How can a protein grip a surface where acidic side chains lie beside greasy ones? Charged groups give up water reluctantly and need polar partners in return, while nonpolar groups need a close fit. The target here, a gamma-butyrobetaine hydroxylase-like N-terminal domain-containing protein from a Marinimicrobia bacterium, presents that mixture on a set of strands next to a helix. The binder is a nanobody, numbered sequentially rather than by an antibody scheme.

Target: MNEQQVQIKDTEIVNDYLLIQWTDETDSVISLRMMRDNCPCASCAGEKDVLGNVYKGPPLKMTAQSYQLKGLQPVGYYGLRPFWADSHTTGIYTIELLKELAAAE

Starting nanobody: EVQLVESGGGLVQTGDSLRLSCAASGSISRYVWVAWFRQAPGKQRELVARVYRAGIIKYADFAKVRFTISRDTAKQTVYLQMSSLRPEDTAVYYCAVQYGYVLYWGQGTQVTVSS

Folding the sequences together gives this model.
């Protein structure tokens, strides 16, 4: 199998970090703050119009609960959906995004 | 292009202590994790201990009490302090690191614990 077929093998929350084990035996380590600050949902990241412009709504009010997870749900073979303690649940993090965020830290 | 060289293995008696060293050619502070694995004859390679760049440490159950993994970022060296060694700890011990999404392995060092 080529590198493009790497999938999530396991996940674990430790302190303020998400640990991801990949099927190729590599790992990613992402702070929960990095995940939340880069949430890809329309409310957090905005949406592009047909001209490529990005439109975002008003900034969300962040609290300490915004950076705590209540849960984490797999989405097919391609992503994770966090359930934040502030009830934010709309972000779906693809494998590609997860690897990018881990590399940026 | 990470090169890893293990040392410190050898023949010891049950109950002895031994420290393994792993010299890395690159900056170990940038690795996603550094780890020790071991492989006994006829068995699958298994994790002994891992340290993530965030400071999170994972030990296999058999290692939690008796072994300590550490790093010296000034010397680019990873250590495994083993104590109260038992015959079942006999194996080739491998240093491994993850840099980016690539795994690098040393050639291993033999540890043999006699009764």
């Amino acid at each position: 199998m080529n590198e493009q077929q790497v999938q999530i093998k396991d996940t674990e929350i430790v302190n303020d970090y998400l640990l991801i084990q990949w099927t190729d035996e590599t790992d990613s380590v992402i702070s929960l703050r990095m995940m939340r600050d880069n949430c890809p949902c329309a409310s957090c990241a905005g949406e592009k119009d047909v001209l490529g412009n990005v439109y975002k709504g008003p900034p969300l009010k962040m609290t300490a609960q915004s950076y705590q997870l209540k849960g984490l749900q797999p989405v097919g073979y391609y992503g994770l959906r966090p359930f934040w303690a502030d009830s934010h649940t709309t972000g779906i993090y693809t494998i590609e995004l997860l690897k990018e965020l881990a590399a940026a830290e | 292009e990470v090169q890893l060289v293990e040392s410190g293995g050898g023949l010891v008696q049950t109950g002895d202590s031994l420290r393994l060293s792993c010299a890395a050619s690159g900056s170990i502070s940038r690795y996603v994790w550094v780890a020790w694995f071991r492989q006994a004859p006829g068995k699958q390679r298994e994790l002994v201990a891992r340290v993530y760049r965030a400071g999170i440490i994972k030990y296999a159950d058999f290692a939690k009490v008796r072994f300590t993994i550490s790093r010296d970022t000034a010397k680019q060296t990873v250590y495994l302090q083993m104590s109260s060694l038992r015959p079942e700890d006999t194996a080739v011990y491998y240093c491994a690191v993850q840099y980016g999404y690539v795994l690098y392995w040393g050639q291993g060092t033999q540890v043999t614990v006699s009764s």

Every structure and every change in binding described here is a prediction, with no measurement behind it. Each variant is made from and compared with the baseline, the best design so far, and its swaps carry forward only if it comes out ahead. All swaps are in the nanobody's binding loops, CDR1 to CDR3.

## Variant 1: L103F

Problem: What happens when L103F puts an aromatic ring into CDR3?

Solution: The variant comes out far behind in the prediction. The binder's L103 rests against the target's E25 and T26, but with phenylalanine there is no reliable model of the complex. A rigid, wholly nonpolar ring may suit this polar edge poorly.

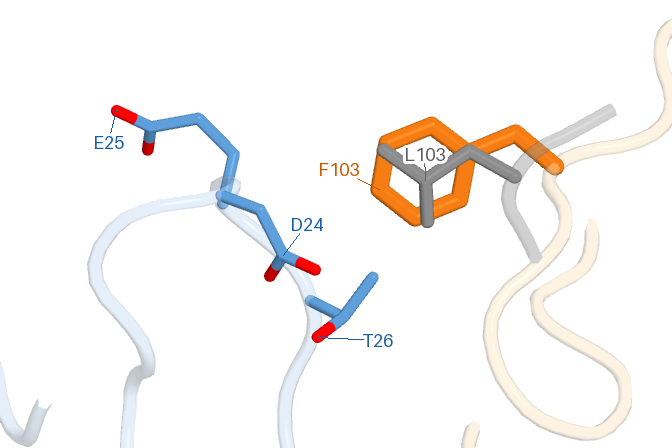
L103F near target D24, E25 and T26, with the old side chain gray, the new one orange and the target's residues blue. Each close-up shows one of several predicted models, with close polar atoms joined by dashes; the text follows the consensus of the predictions, so the two can differ.

## Variant 2: A54P and Q98R

Problem: How does A54P in CDR2 fare alongside Q98R in CDR3?

Solution: The pair is expected to reduce affinity sharply. In the baseline, A54 lies against target Y17, while Q98 fits against target T26 and D27 and hydrogen-bonds to the D27 backbone. The variant cannot be placed with confidence, so this result alone blames neither the stiff proline nor the long arginine.

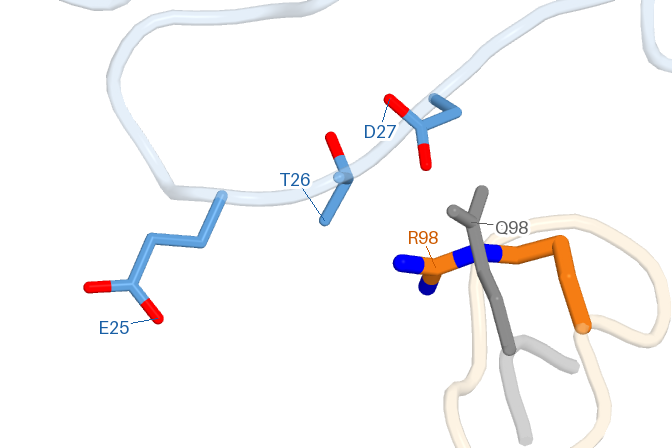
Q98R with target E25, T26 and D27.

## Variant 3: Y52K and R53V

Problem: Y52K and R53V move a positive charge one step along CDR2. What follows?

Solution: The move is computed to be highly unfavorable, and the binding position becomes uncertain. The binder's Y52 covers target L19, D27 and V29 and hydrogen-bonds to D27, whereas R53 only grazes target V29, A102 and E105. Losing the tyrosine seems the likelier cause, though the swaps are not separated.

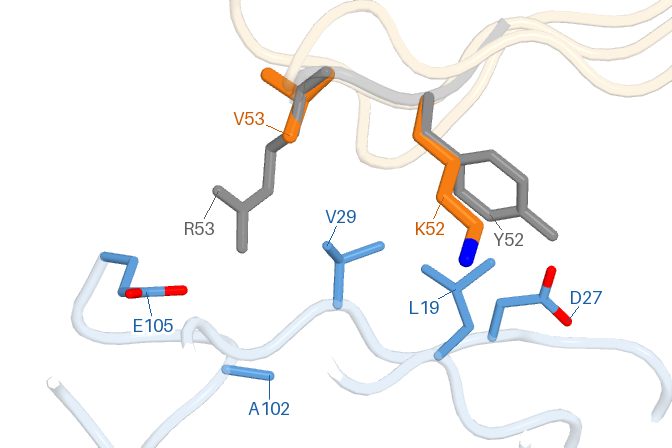
Y52K and R53V overlaid on the baseline complex, with target L19, D27, V29, A102 and E105.

## Variant 4: Y52R and Y101F

Problem: What comes of replacing tyrosines in CDR2 and CDR3 through Y52R and Y101F?

Solution: The variant is greatly inferior by the score, and no dependable complex emerges. Arginine could pair with target D27, but probably cannot cover L19 and V29 as the Y52 ring does. The binder's Y101 leans on target K99 and hydrogen-bonds to S28 and the K99 backbone, and phenylalanine lacks its hydroxyl. Either loss could matter.

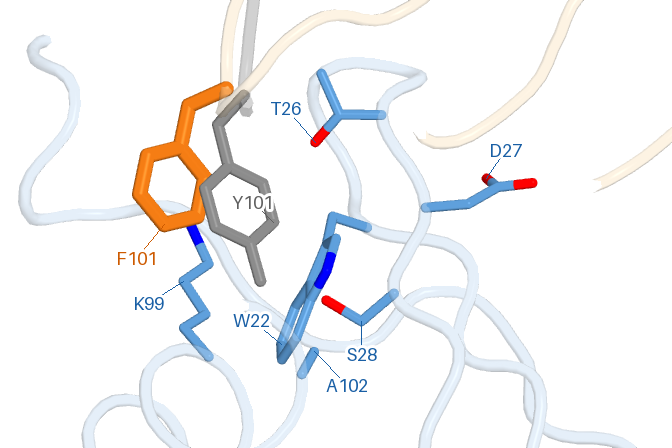
Y101F overlaid on the baseline complex, with target W22, T26, D27, S28, K99 and A102.

## Variant 5: R50K and Y101I

Problem: How does the nanobody respond to R50K in CDR2 with Y101I in CDR3?

Solution: A large drop in affinity is predicted. R50 forms a salt bridge with target D27, yet K50 finds no lasting partner despite having the same charge. I101 gives up the tyrosine's contacts with target S28 and K99 and merely brushes K9. Arginine's reach and tyrosine's hydroxyl may both be missed.

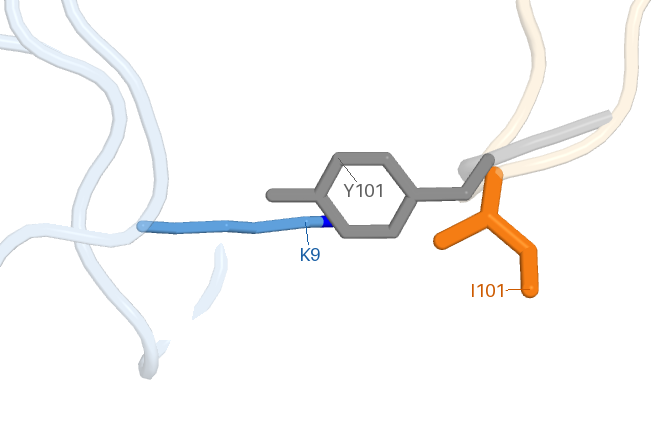
Y101I with target K9, in an overlay of the two designs.

## Variant 6: L103N

Problem: What is the effect of a small amide in CDR3, introduced by L103N?

Solution: This swap comes out ahead in the prediction and joins the baseline. Where leucine simply lay against target E25 and T26, asparagine hydrogen-bonds to the E25 backbone. The likely lesson is that this polar edge rewards a well-placed hydrogen bond more than nonpolar contact.

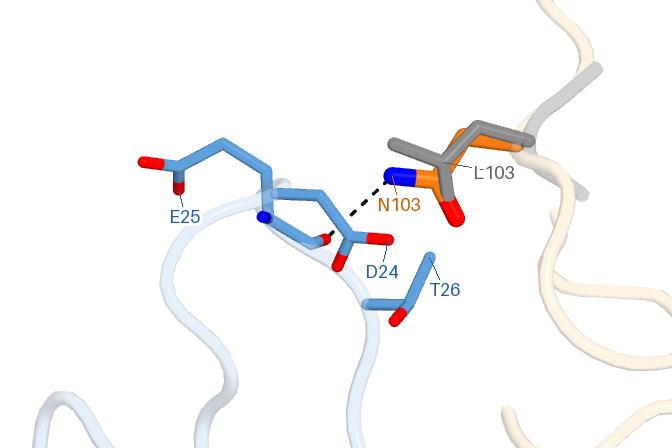
L103N with target D24, E25 and T26.

## Variant 7: R53Y and K58H

Problem: R53Y and K58H replace basic side chains in and around CDR2 with rings. How does that turn out?

Solution: The combination is computed to be strongly unfavorable. In the current baseline, R53 hydrogen-bonds to the backbone of target A102, and K58 forms a salt bridge with target E12. Neither replacement holds a contact, and the nanobody shifts on the target. Shedding positive charge plausibly hurts on an acidic surface, but each swap's share is unknown.

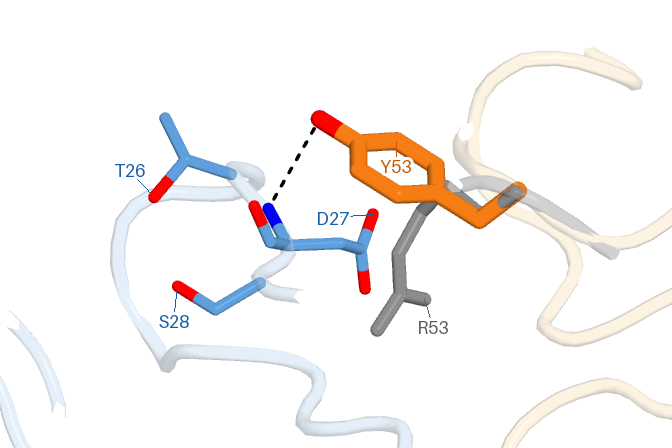
R53Y with target T26, D27 and S28, in an overlay of the two designs.

## Variant 8: Y101F and N103A

Problem: What do Y101F and N103A, both in CDR3, do together?

Solution: They fall far behind the baseline in the prediction. F101 still rests on target K99, but the hydrogen bonds to S28 and the K99 backbone disappear. A103 loses the bond to the target's E25 backbone and gains nothing. Nonpolar contact alone appears insufficient for this loop.

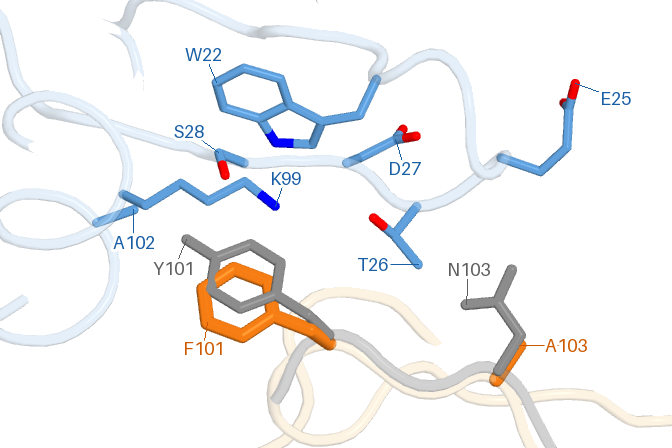
Y101F and N103A with target W22, E25, T26, D27, S28, K99 and A102.

## Variant 9: V32T and A54P

Problem: What results from pairing V32T in CDR1 with A54P in CDR2?

Solution: The pair is expected to enhance affinity, and both swaps enter the baseline. V32 only skims target D27 and V29, whereas T32 settles against D27. P54 keeps alanine's contact with target Y17 and also reaches V29, and the binder's Y101 now meets target T26.

Threonine's polarity may suit the aspartate, and proline's ring may fill the nonpolar patch, but neither can take sole credit. Since proline is tolerated here, Q98R becomes the likelier culprit in variant 2.

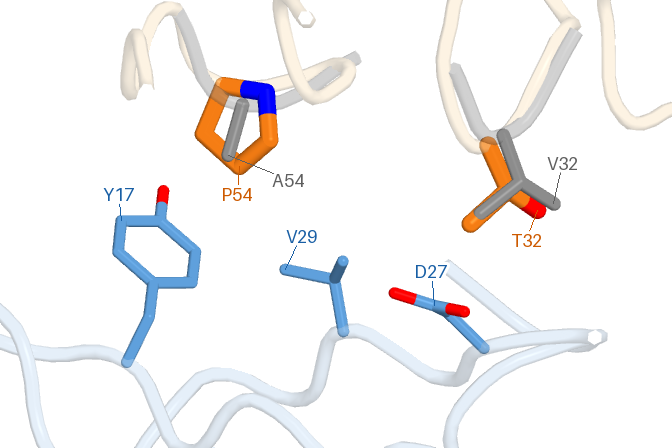
V32T and A54P with target Y17, D27 and V29.

## Variant 10: P54Q and Y101R

Problem: How do the flexible, polar side chains of P54Q in CDR2 and Y101R in CDR3 perform?

Solution: The variant is inferior by the score. Q54 touches target Y17 and V29 just as proline does. R101 hydrogen-bonds to target T26, S28 and the D27 backbone, but trades tyrosine's hold on K99 for a positive charge close to that lysine. The binder's T32 also loses contact with D27. Repulsion may offset the new bonds, although losing proline's stiffness could contribute.

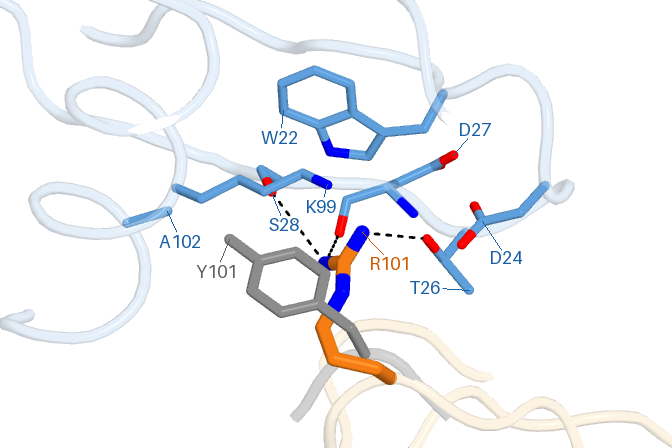
Y101R with target W22, D24, T26, D27, S28, K99 and A102.

## Variant 11: Q98S

Problem: Q98S shortens a polar side chain in CDR3. What is the consequence?

Solution: Predicted affinity falls steeply. Glutamine lies along target T26 and D27 and bonds to the D27 backbone, while serine keeps no stable contact, presumably because it cannot reach. The binder's Y101 also comes away from T26, suggesting that Q98 helps position the loop.

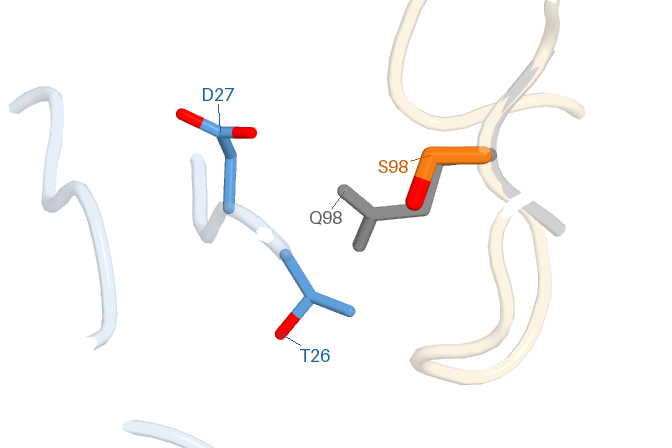
Q98S with target T26 and D27.

## Variant 12: Y101W and N103Y

Problem: What happens when Y101W and N103Y enlarge CDR3?

Solution: The larger rings are computed to be very unfavorable. W101 stays against target K99 but loses the contact with T26 and the hydrogen bonds to S28 and the K99 backbone. Y103 still bonds to the target's E25 backbone. The visible losses thus lie at binder position 101, though added bulk at 103 may also cost something.

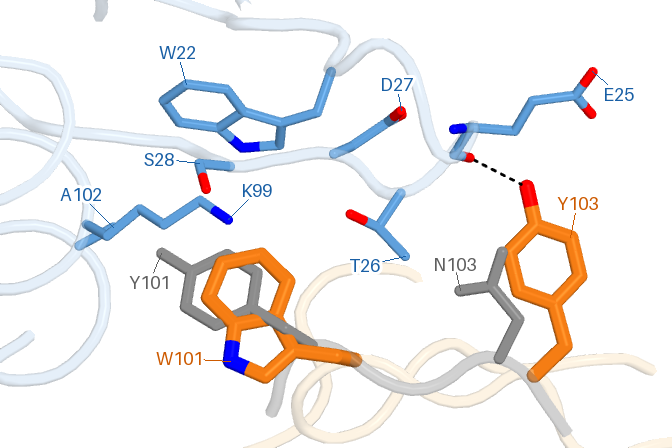
Y101W and N103Y with target W22, E25, T26, D27, S28, K99 and A102.

## Variant 13: W33R

Problem: How does a positive charge in CDR1, supplied by W33R, affect the design?

Solution: It comes out behind in the prediction. W33 lies against target D27, while R33 forms a salt bridge with it and hydrogen-bonds to the E25 backbone. The binder's T32 loses its own contact with D27. The new bonds do not explain the decline. Perhaps D27, already paired with binder R50, gains less from another charge than from a broad ring.

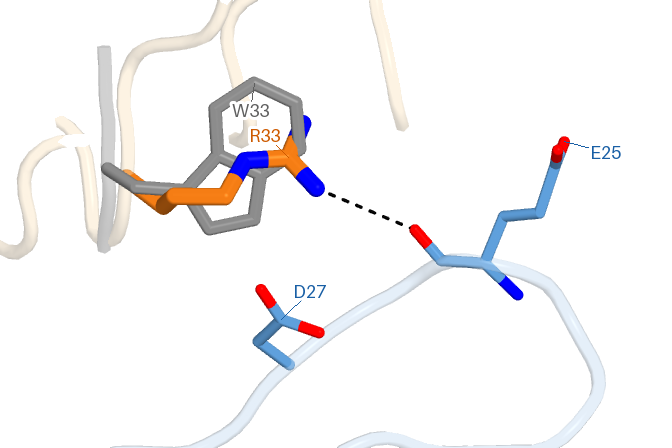
W33R with target E25 and D27.

## Variant 14: Y52N

Problem: What does Y52N, an amide in place of a CDR2 ring, do on its own?

Solution: It is expected to reduce affinity drastically, and the complex can no longer be modelled with confidence. Asparagine can form hydrogen bonds, but is probably too small to bond to target D27 while covering L19 and V29. Like the lysine and arginine variants, this suggests a need for tyrosine's combination of ring and hydroxyl.

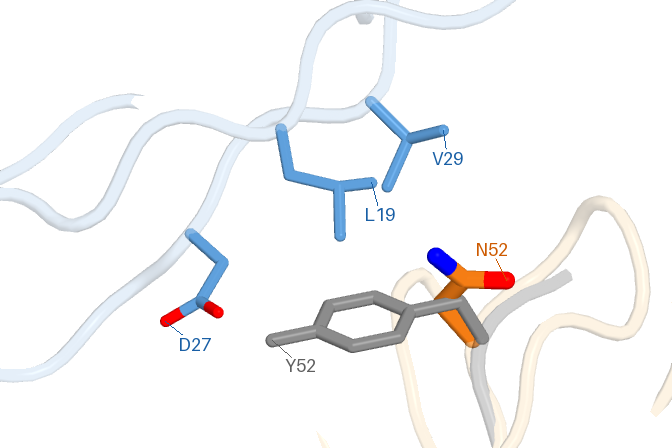
Y52N overlaid on the baseline complex, with target L19, D27 and V29.

## Variant 15: Q98N

Problem: Q98N keeps the CDR3 amide but removes one carbon. How does it compare?

Solution: By the score it is much inferior. N98 retains the contact with target T26 and the bond to the D27 backbone, but no longer nestles against D27. The binder's W33 gains a hydrogen bond to D27, while R50 loses its salt bridge and Y52 its hydrogen bond. The shorter side chain seems to disturb the whole arrangement around the aspartate.

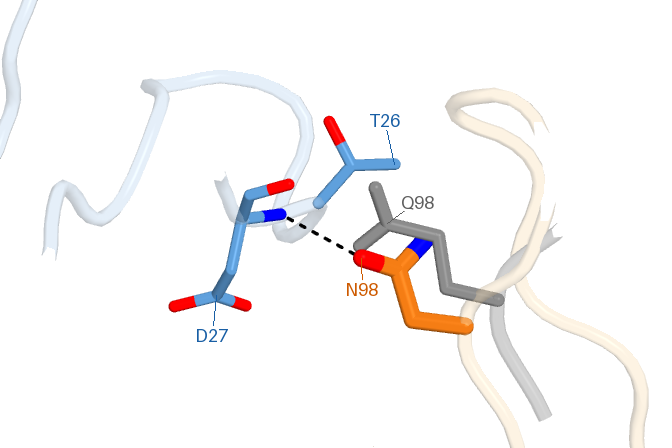
Q98N with target T26 and D27.

## Variant 16: I56S and N103S

Problem: What is the outcome of adding serines through I56S in CDR2 and N103S in CDR3?

Solution: The variant trails by a wide margin in the prediction and has no trustworthy placement. I56 covers target V14, Y17 and L19, a greasy patch that serine is poorly equipped to bury. S103 may also be too short for asparagine's bond to the target's E25 backbone. The two effects cannot be told apart.

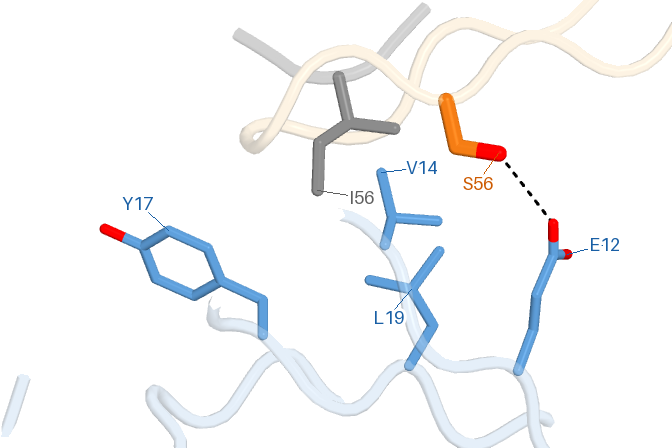
I56S with target E12, V14, Y17 and L19.

## Variant 17: T32H

Problem: How does CDR1 respond to the imidazole ring of T32H?

Solution: The swap is computed to be severely unfavorable. T32 sits against target D27, which histidine hardly reaches despite being larger. The position may need a compact side chain, although this small change in contact does not explain so large a decline.

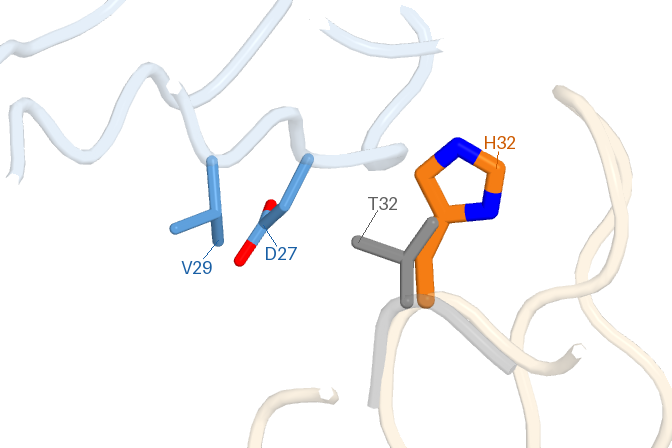
T32H with target D27 and V29.

## Variant 18: Q98L

Problem: What follows when Q98L makes this CDR3 position nonpolar?

Solution: A major loss of affinity is expected, with no convincing model of the complex. Leucine is close to glutamine in size, but its side chain cannot hydrogen-bond to the target's D27 backbone. Taken with the serine and asparagine results, this suggests that both length and polar tip matter.

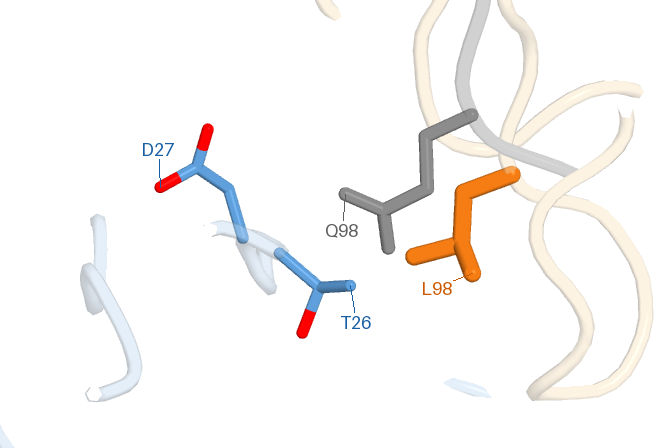
Q98L with target T26 and D27.

## What this target wants

The best design is variant 9, which carries V32T, A54P and L103N. It comes out far ahead of the starting nanobody in the prediction, and its interface is modelled with confidence.

Final nanobody: EVQLVESGGGLVQTGDSLRLSCAASGSISRYTWVAWFRQAPGKQRELVARVYRPGIIKYADFAKVRFTISRDTAKQTVYLQMSSLRPEDTAVYYCAVQYGYVNYWGQGTQVTVSS

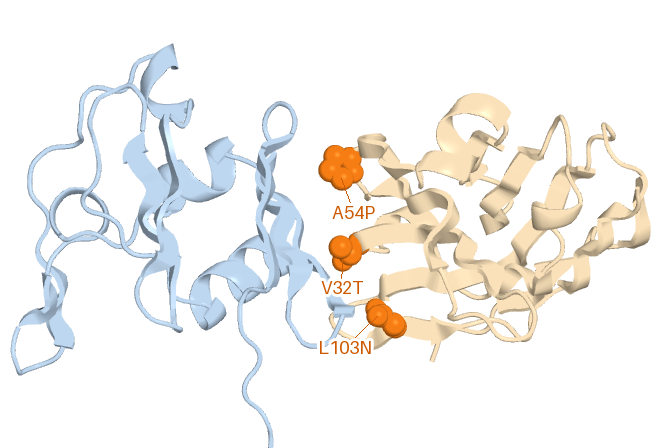
The whole final complex, with the target pale blue, the binder pale orange and the side chains that differ from the start as orange spheres.

The predictions favor an interface built around target D27. The binder surrounds it with a compact threonine at 32, a tryptophan at 33, a salt-bridging arginine at 50, a tyrosine at 52 and a glutamine at 98 that reaches its backbone. Swaps made singly support the choices at 32, 33, 52 and 98.

On the target's nonpolar patch of V14, Y17, L19 and V29, the models favor cover from binder Y52, P54 and I56. At the margins, binder K58 pairs with target E12 and R53 rests against target E105. In CDR3, Y101 links target S28 to K99, and the small amide of N103 bonds to the target's E25 backbone. The evidence for binder positions 50, 53, 54, 56, 58 and 101 is less direct, because they change only in pairs.

The predictions argue against losing the ring at binder position 52, shortening glutamine 98 or making it nonpolar, and placing histidine at 32 or phenylalanine at 103. They also suggest caution with extra positive charge, whether near target K99 or beside the already paired D27. On this acidic surface, fit and hydrogen-bond geometry appear to count for more than added charge.